Designing an antibody Fv against NAD kinase

This site on NAD kinase (nadK) from Syntrophomonas wolfei subsp. wolfei mixes acidic, basic and nonpolar side chains across strands and loops. A binder must cover the nonpolar patches while giving polar groups partners to replace the water they lose.

Target sequence: MKIILVNNRFKENTEKKAQEIAGQLSALNVEVIIDNGLDEPYAGTVDFIMVLGGDGTMLRAARRYGQRAIPVLGVNMGTVGFLSNIEINELAEYLPLILREEYSLEARMMLEVAVFQQQSLLTRVFCLNELLLRSNSPRMLSFALEISGQKLEPYRGDGLIVSTTTGSTAYSLSAGGPIADPQLDAFIVTPVASHIINKRPLVVSPEREISLHLLEEREAIIGIDGQIKMDFGAENRVLIKRAPHPLLMVNLKAKPFFTSIDRSLQRQ

Starting binder: VH: QVQLVESGGGVVQPGRSLRLSCTASGFTFSSYGVHWVRQAPGKGLEWVAAISYEGSNKYYAESVKGRFTISRDNSKNILFLQMDSLRLEDTAVYYCAKDRIYYKGSFYGMDVWGQGTLVTFSS VL: DIQMTQSPSSVSASVGDRVTITCRASQGIKSWLAWYQQKPGKAPKLLIYAASSLQSGVPSRFSGSGSGSDFTLTISSLQPEDFATYYCQQDNYFPLTFGGGTKVEHK

The two are predicted to dock like this:
């Protein structure tokens, strides 16, 4: 059995804890690859991914490994979040179940984001929470949104968020979007400081193709999961689709989503 | 320099066929939707047809549907309009025009136009 | 088909005048309306797209406004080169349709 341990080297104690867990697993004849974010994603075959940390570390793991159909377990290291399943002090209790593959999986939709300059593909990335388009200057943006080839009313304002249902509790929520059950597959399209009266958040079928481009020359940024930033200008376009594979999240311990909402939002 | 040049206009008899061409240069033709627009002498503009950048989506005005066929050859940077069953009301200068934004699914304005080619009829 | 109605069909104006041309769609087209200028013997030139966005290279004395069904092109201070015919066009629904034109001519 081969496992990737994903940690965040910039969080105190996560690197030390990752080494301790790797030692415990090695003593059980489990091959361990540590991914602390510094190197390229591990390209070889693995059976399981264990994420040590909060939602931010899970987002990076999802972008790196989410399309490979590998079970991913979130292990909380002290900060309350939406994407962890067990606490670090429970790991020893659940480890036999992990090794016997006795767990259920919950599929979480991901976005496939393709950014172009004119006709050339600049990059393709996958994300778990959202794409953000926002102004990078004091001036507002004027931009077009197409859904499956149909032009909506032009957007004018600070930007736009296209999120998954998992991302509905992240930036989309702060911008006025709804909380969505992460078991649903959908896009949530949330305007950011729209100057157009009646621009409301939209919930859109995951079968749709969403595209964005600027209508006027402006400095803008594309943000992915709040962790990746790219410059975006009048010669760029972004296409957003449901990713080919969902993130496969491991359930070892029942954590009802709606109970988690109350705790996580109140702690903010 | 971004340029569109129409050709193939001329004098024809009603009921016959004619094929117009539009040669593009100075931009990546295969990245843009393109249109045909016509203008009868002394009259206003009439949109005729459009084709998506890859050629898979084609759109027609009702007045030409079933008689005209738009197509493109992206390897040669040429837009075509095959006009069958021509009628006297098809008399016009025919312009080709480039859409301003390349994107699958829609059109956002015609920012570059050719100088036009005239189609007229003999008695 | 969306019928586009322009008003007036012609206007006599002097250099320096503020000129306003209106365009009405037979049904809502959101803000997907373009304005074109055409001089005799020439191809049309794009001025405004998406109701209010100015095409590159077009002077700032041109402005567009409106949404839904009612749209306006304004020339804030008419210049000698602005005597021409102006067309609106909707690009929300197929077939794309032009207005009948408004001729701006010397007083």
């Amino acid at each position: 059995m081969k496992i990737i341990l994903v940690n965040n080297r910039f969080k105190e104690n996560t690197e030390k804890k990752a080494q301790e867990i790797a030692g415990q697993l090695s003593a059980l004849n489990v091959e361990v690859i540590i991914d602390n974010g510094l190197d390229e994603p591990y390209a070889g075959t693995v059976d399981f991914i264990m994420v040590l940390g909060g939602d931010g570390t899970m987002l990076r793991a999802a972008r790196r490994y989410g399309q490979r159909a590998i079970p991913v377990l979130g292990v909380n290291m002290g900060t309350v979040g939406f994407l962890s399943n067990i606490e670090i002090n429970e790991l020893a209790e659940y480890l036999p179940l992990i090794l016997r593959e006795e767990y259920s999986l919950e599929a979480r939709m991901m976005l496939e984001v393709a950014v172009f300059q004119q006709q050339s593909l600049l990059t393709r990335v996958f994300c778990l929470n959202e794409l953000l388009l926002r102004s990078n200057s004091p001036r507002m943006l004027s931009f077009a949104l197409e859904i499956s080839g149909q032009k909506l009313e032009p957007y004018r304002g600070d930007g736009l968020i296209v999120s998954t249902t998992t991302g509905s509790t992240a930036y989309s929520l702060s911008a006025g979007g709804p909380i969505a059950d992460p078991q649903l597959d959908a896009f949530i399209v949330t305007p950011v400081a729209s100057h157009i009266i009646n621009k409301r958040p939209l919930v859109v079928s995951p079968e749709r193709e969403i595209s964005l481009h600027l209508l006027e020359e402006r400095e803008a940024i594309i943000g992915i999961d709040g962790q990746i930033k790219m410059d975006f200008g009048a010669e760029n376009r972004v296409l957003i689709k449901r990713a080919p594979h969902p993130l496969l999240m491991v359930n070892l311990k029942a954590k009802p989503f709606f109970t988690s909402i109350d705790r996580s939002l109140q702690r903010q | 320099q971004v340029q569109l040049v129409e050709s193939g206009g001329g004098v024809v008899q009603p009921g016959r066929s004619l094929r117009l061409s539009c040669t593009a240069s100075g931009f990546t033709f295969s990245s843009y939707g393109v249109h045909w627009v016509r203008q009868a002498p002394g009259k206003g503009l009439e949109w005729v047809a459009a084709i998506s950048y890859e050629g898979s989506n084609k759109y027609y005005a009702e007045s030409v549907k079933g008689r005209f066929t738009i197509s493109r050859d992206n390897s040669k940077n040429i837009l075509f309009l095959q006009m069958d069953s021509l009628r006297l009301e098809d008399t016009a200068v025919y312009y080709c025009a480039k859409d301003r934004i390349y994107y699958k699914g829609s059109f956002y304005g015609m920012d570059v136009w050719g100088q036009g080619t005239l189609v007229t009829f003999s008695s | 088909d969306i019928q586009m109605t322009q008003s007036p069909s012609s206007v006599s104006a002097s250099v320096g005048d503020r000129v306003t041309i209106t365009c009405r769609a037979s049904q809502g087209i959101k803000s997907w309306l373009a304005w074109y200028q055409q001089k005799p013997g020439k191809a049309p030139k794009l001025l405004i797209y998406a109701a209010s966005s100015l095409q590159s290279g077009v002077p700032s004395r041109f402005s567009g406004s409106g949404s839904g069904s009612d749209f306006t092109l304004t020339i804030s201070s008419l210049q000698p080169e602005d005597f021409a015919t102006y067309y609106c066009q909707q690009d929300n629904y197929f077939p794309l349709t032009f207005g009948g034109g408004t001729k701006v001519e010397h007083k």

All structures and outcomes here come from computed predictions, not from measured affinities. Binder residues are marked heavy or light, unmarked residues belong to the target, and numbering is sequential along each chain. Each variant is built on and compared with the template, the best design so far.

Variant 1. Heavy K104->Y replaces a CDR-H3 lysine that only grazes E146. The predicted interaction is neither stronger nor weaker, so the template stays. Tyrosine also just grazes E146, and heavy Y103 loses contact with L239. Removing the positive charge is apparently not enough to help.

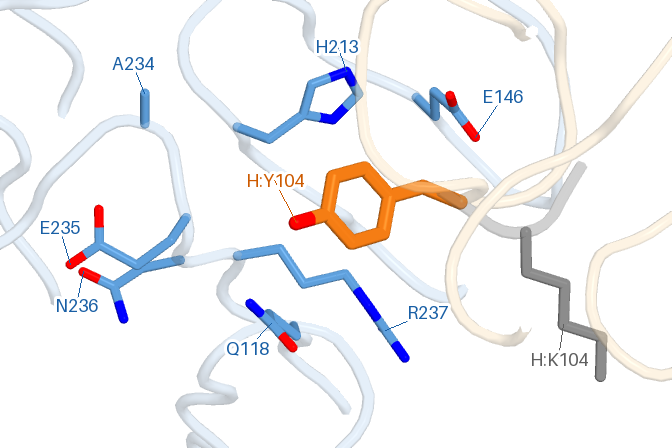
Heavy K104->Y near E146 and R237, with the old binder overlaid on the new pose, the old side chain gray, the new one orange and target residues blue. In every panel, a dashed line is a polar contact in that particular model; the text counts only contacts that most of the models share.

Variant 2. Heavy K104->G/heavy G105->K shifts the lysine along by one position; the old residues brush E146 and G149, respectively. Predicted affinity is essentially unchanged, and the template stays. Heavy K105 forms a salt bridge with E209 and a backbone hydrogen bond to E146, but lost light-chain hydrogen bonds to R156 and E216 may offset these.

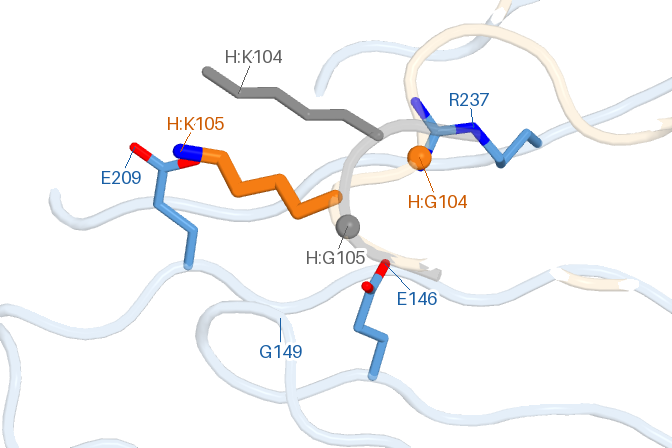
Heavy K104->G/heavy G105->K with E146, G149, E209 and R237.

Variant 3. Light S53->N alters a CDR-L2 serine that rests against E216 and hydrogen-bonds to it. The change appears neutral in the model and is not kept. Asparagine bonds to S142 instead, probably an even exchange, while heavy Y102 and heavy Y103 find partners in Q118 and Q119.

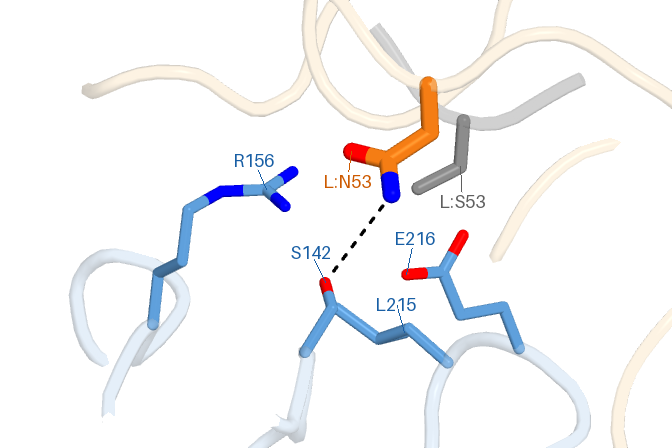
Light S53->N with S142, R156, L215 and E216.

Variant 4. Heavy K104->D/heavy G105->K/light F94->R changes the residues brushing E146 and G149, plus a CDR-L3 phenylalanine with no lasting contact. This variant is predicted to engage about as strongly as the template, which stays. Heavy D104 pairs with R237 and heavy K105 with E209, while light R94 skims G149. The aspartate also lies near E146, where repulsion may cancel the gains.

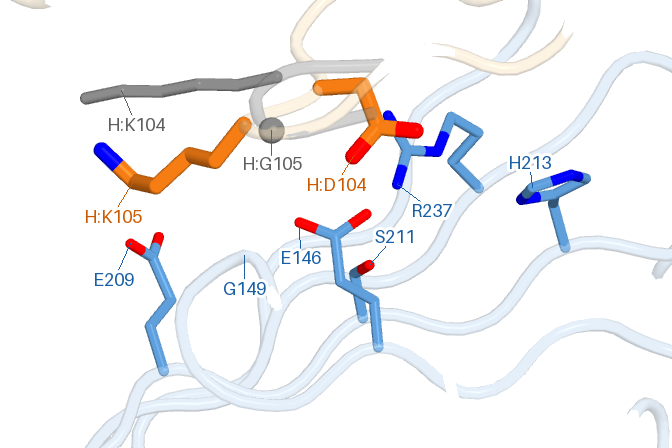
Heavy K104->D/heavy G105->K with E146, E209 and R237.

Variant 5. Heavy K104->A trims the lysine grazing E146 to a methyl group. The predicted interaction becomes stronger, making this the template. Alanine hardly reaches E146 and R237, but heavy Y32 now bonds to Q119 and heavy Y102 leans on F116, as heavy Y103 leaves S211, R237 and L239. The benefit is probably indirect, with a small side chain letting the loop settle differently.

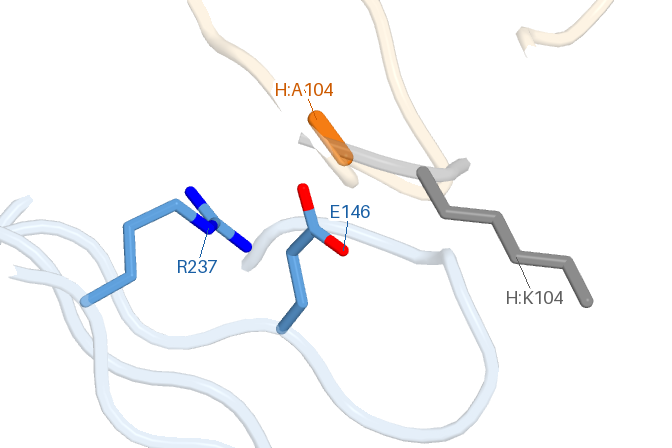
Heavy K104->A with E146 and R237.

Variant 6. Heavy T28->Y/light W32->Y changes a CDR-H1 threonine skimming Q119 and a CDR-L1 tryptophan. The latter lies against A144, K151, L152, P154 and L215 and hydrogen-bonds to the L152 backbone. The binder shows a large loss of predicted affinity and is set aside. No reliable pose emerges, and this variant alone cannot separate the two changes.

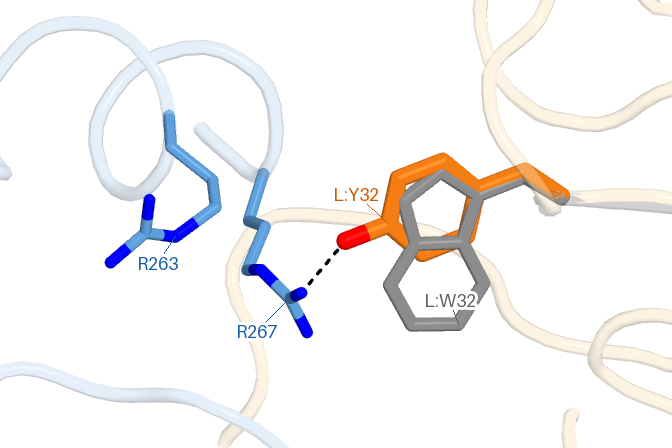
Light W32->Y with R263 and R267, the old binder overlaid on the new pose.

Variant 7. Light W32->H changes only that tryptophan, on the patch around L152 and P154. It appears to compromise modelled binding severely, and the template stays. The pose is uncertain, but a smaller, more polar ring probably cannot both cover the patch and reach the backbone as the indole does.

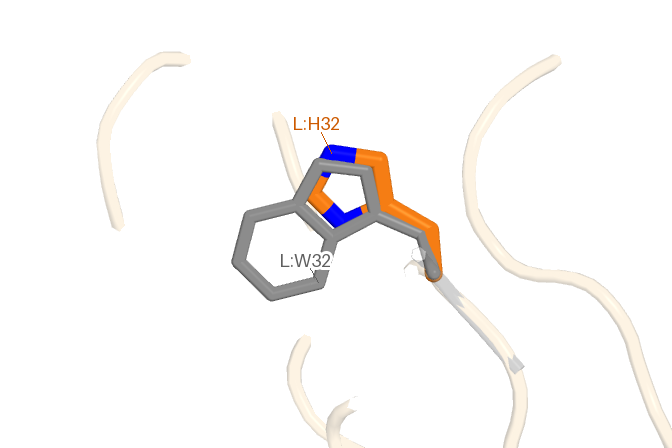
Light W32->H, the old binder overlaid on the new pose.

Variant 8. Heavy A104->S/light S53->K replaces the alanine near E146 and R237 and the serine bonded to E216. This variant is expected to engage more strongly and becomes the template. Heavy S104 hydrogen-bonds to E146, while light K53 lies along L215, bonds to S142 and forms a salt bridge with E216. Each suits its acidic neighbor, so either or both could be responsible.

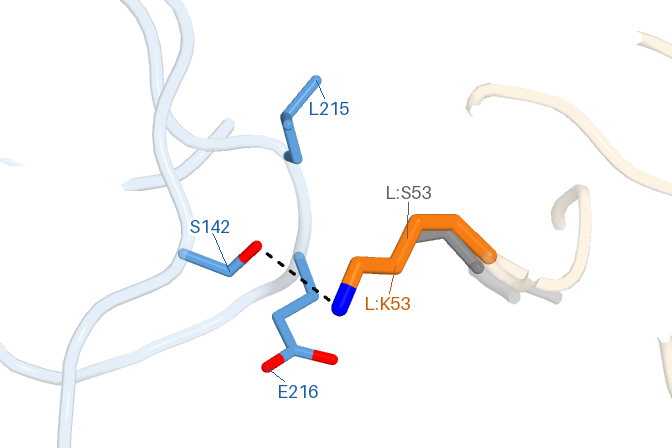
Light S53->K with S142, L215 and E216.

Variant 9. Heavy Y32->E/light W32->Y replaces the CDR-H1 tyrosine bonded to Q119 and the tryptophan over L152 and P154. The predicted interaction is far weaker, with no trustworthy pose, and the template stays. Losing the tryptophan is a likely cause, given variant 7, though the glutamate may contribute.

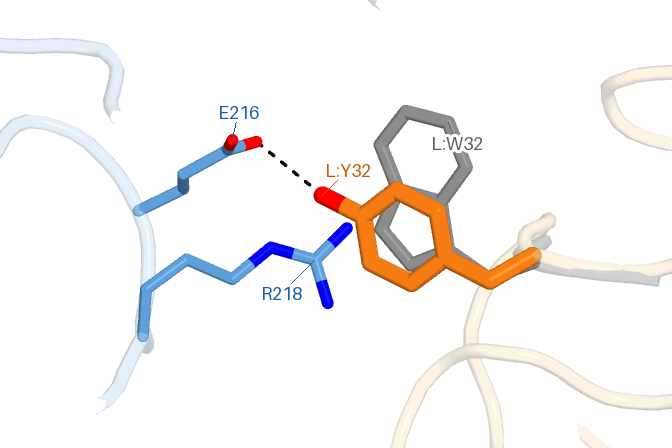
Light W32->Y with E216 and R218, the old binder overlaid on the new pose.

Variant 10. Heavy S104->D/heavy G105->K/light F94->R changes two residues hydrogen-bonded to E146, the glycine through its backbone, and the unengaged phenylalanine. Computed affinity falls sharply, and the template stays. There is no dependable pose to inspect. Aspartate may repel E146, yet variant 4 tolerates the same three residues alongside light S53, so context seems to matter.

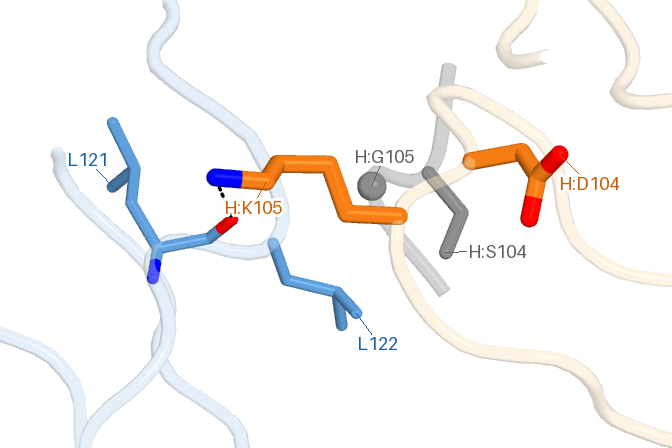
Heavy S104->D/heavy G105->K with L121 and L122, the old binder overlaid on the new pose.

Variant 11. Heavy I101->S/heavy Y102->T/heavy Y108->D alters three bulky CDR-H3 residues. Heavy I101 rests on H213 and R237; heavy Y102 bonds to the backbones of F116, Q118, E235 and R237; heavy Y108 bonds to E146 and lies against K151 and H213. Modelled binding appears badly compromised, and the changes are dropped. The pose is unresolved, but lost packing and an acid near E146 are plausible causes.

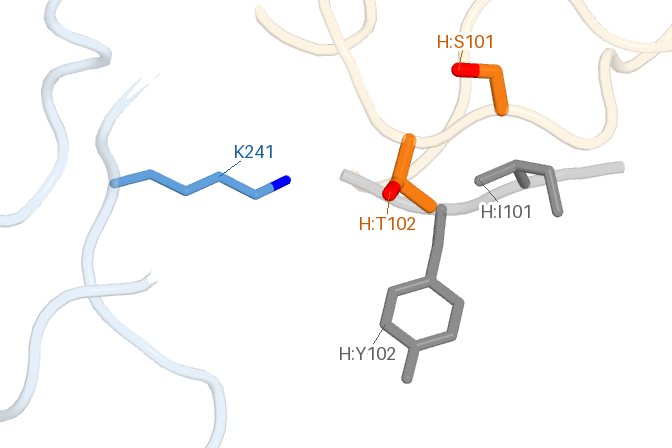
Heavy I101->S/heavy Y102->T with K241, the old binder overlaid on the new pose.

Variant 12. Heavy G105->K/light K53->N/light F94->R replaces the glycine bonded to E146, the lysine paired with E216 and the unengaged phenylalanine. This variant is predicted to engage more strongly and becomes the template. Heavy K105 keeps the backbone bond and adds a salt bridge to E209, while light R94 bonds to the G149 backbone. Together these may outweigh the contacts surrendered by light N53, which only brushes L215 and E216.

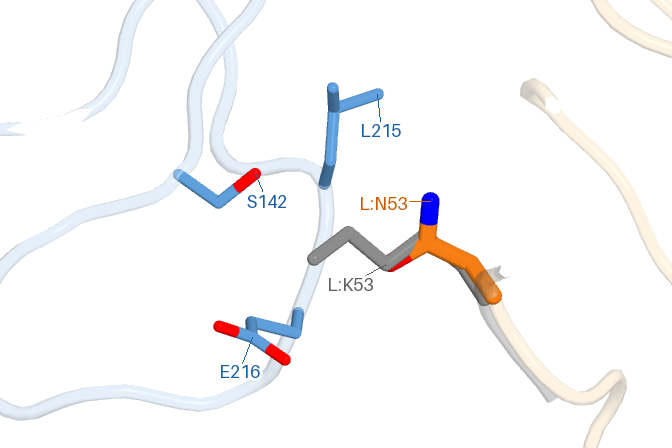
Light K53->N with S142, L215 and E216.

Variant 13. Heavy S104->P/heavy S106->A/light N53->H changes, in order, the serine bonded to E146, a serine against E146, G149 and K151, and the asparagine brushing L215 and E216. The predicted interaction is weaker, so the template stays. Heavy A106 gains a backbone bond to E146, and light H53 bonds to S142 and the L215 backbone. However, proline loses the serine's bond to E146 and restricts the loop, and light K30 loses its bond to K151, which together may cost more.

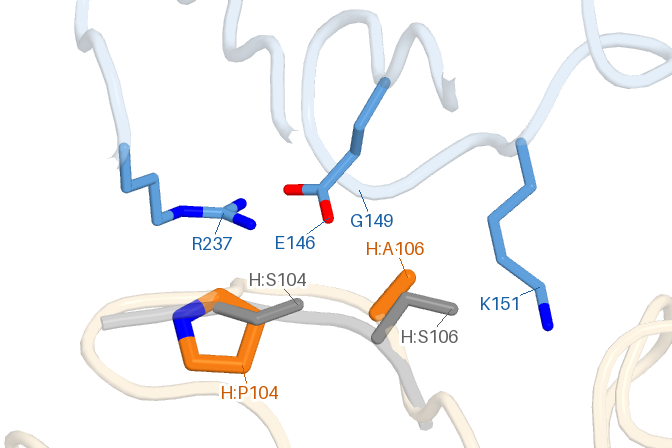
Heavy S104->P/heavy S106->A with E146, G149, K151 and R237.

Variant 14. Heavy K58->T/light N53->F changes a CDR-H2 lysine without lasting contact and the asparagine beside L215 and E216. The binder shows little change in computed affinity, and the template stays. Heavy T58 remains unengaged, while light F53 settles against S142, L215 and E216. Extra packing on this partly polar patch apparently adds little.

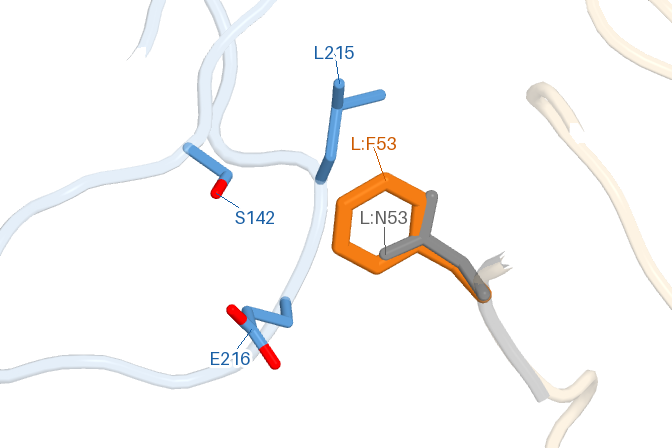
Light N53->F with S142, L215 and E216.

The best design is variant 12, predicted to bind far better than the start, with a confidently modelled interface. Its net changes are heavy K104->S/heavy G105->K/light S53->N/light F94->R.

Final binder: VH: QVQLVESGGGVVQPGRSLRLSCTASGFTFSSYGVHWVRQAPGKGLEWVAAISYEGSNKYYAESVKGRFTISRDNSKNILFLQMDSLRLEDTAVYYCAKDRIYYSKSFYGMDVWGQGTLVTFSS VL: DIQMTQSPSSVSASVGDRVTITCRASQGIKSWLAWYQQKPGKAPKLLIYAASNLQSGVPSRFSGSGSGSDFTLTISSLQPEDFATYYCQQDNYRPLTFGGGTKVEHK

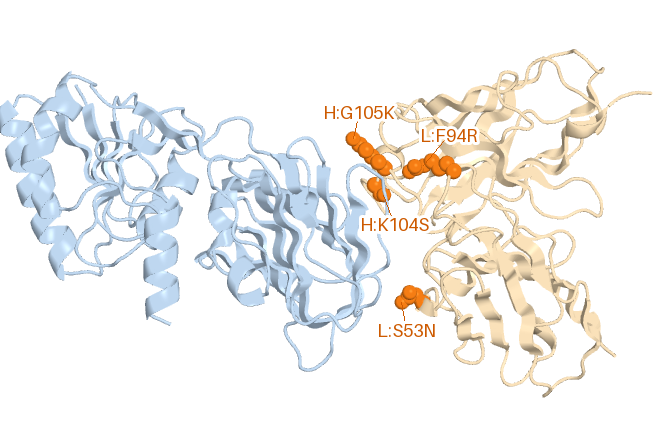
The final complex, with the target pale blue, the binder pale orange and side chains that differ from the start as orange spheres.

The predictions favor an aromatic core surrounded by matched polar groups. Light W32 covers the patch around P154, heavy I101 and heavy Y108 cover H213, and heavy Y32, heavy Y102 and heavy Y103 gather around Q119. Light S31 and light D91, never varied, partner E153 and K151. Around this core, the predictions favor a small residue at heavy 104, either alanine or a serine that can bond to E146. With that serine, they favor a combination that includes lysine at heavy 105 for E209 and arginine at light 94 for the G149 backbone. Light 53 accepts varied side chains. The predictions argue against shrinking light W32, stripping the bulky CDR-H3 residues together, and, less certainly, replacing heavy S104 with aspartate or proline.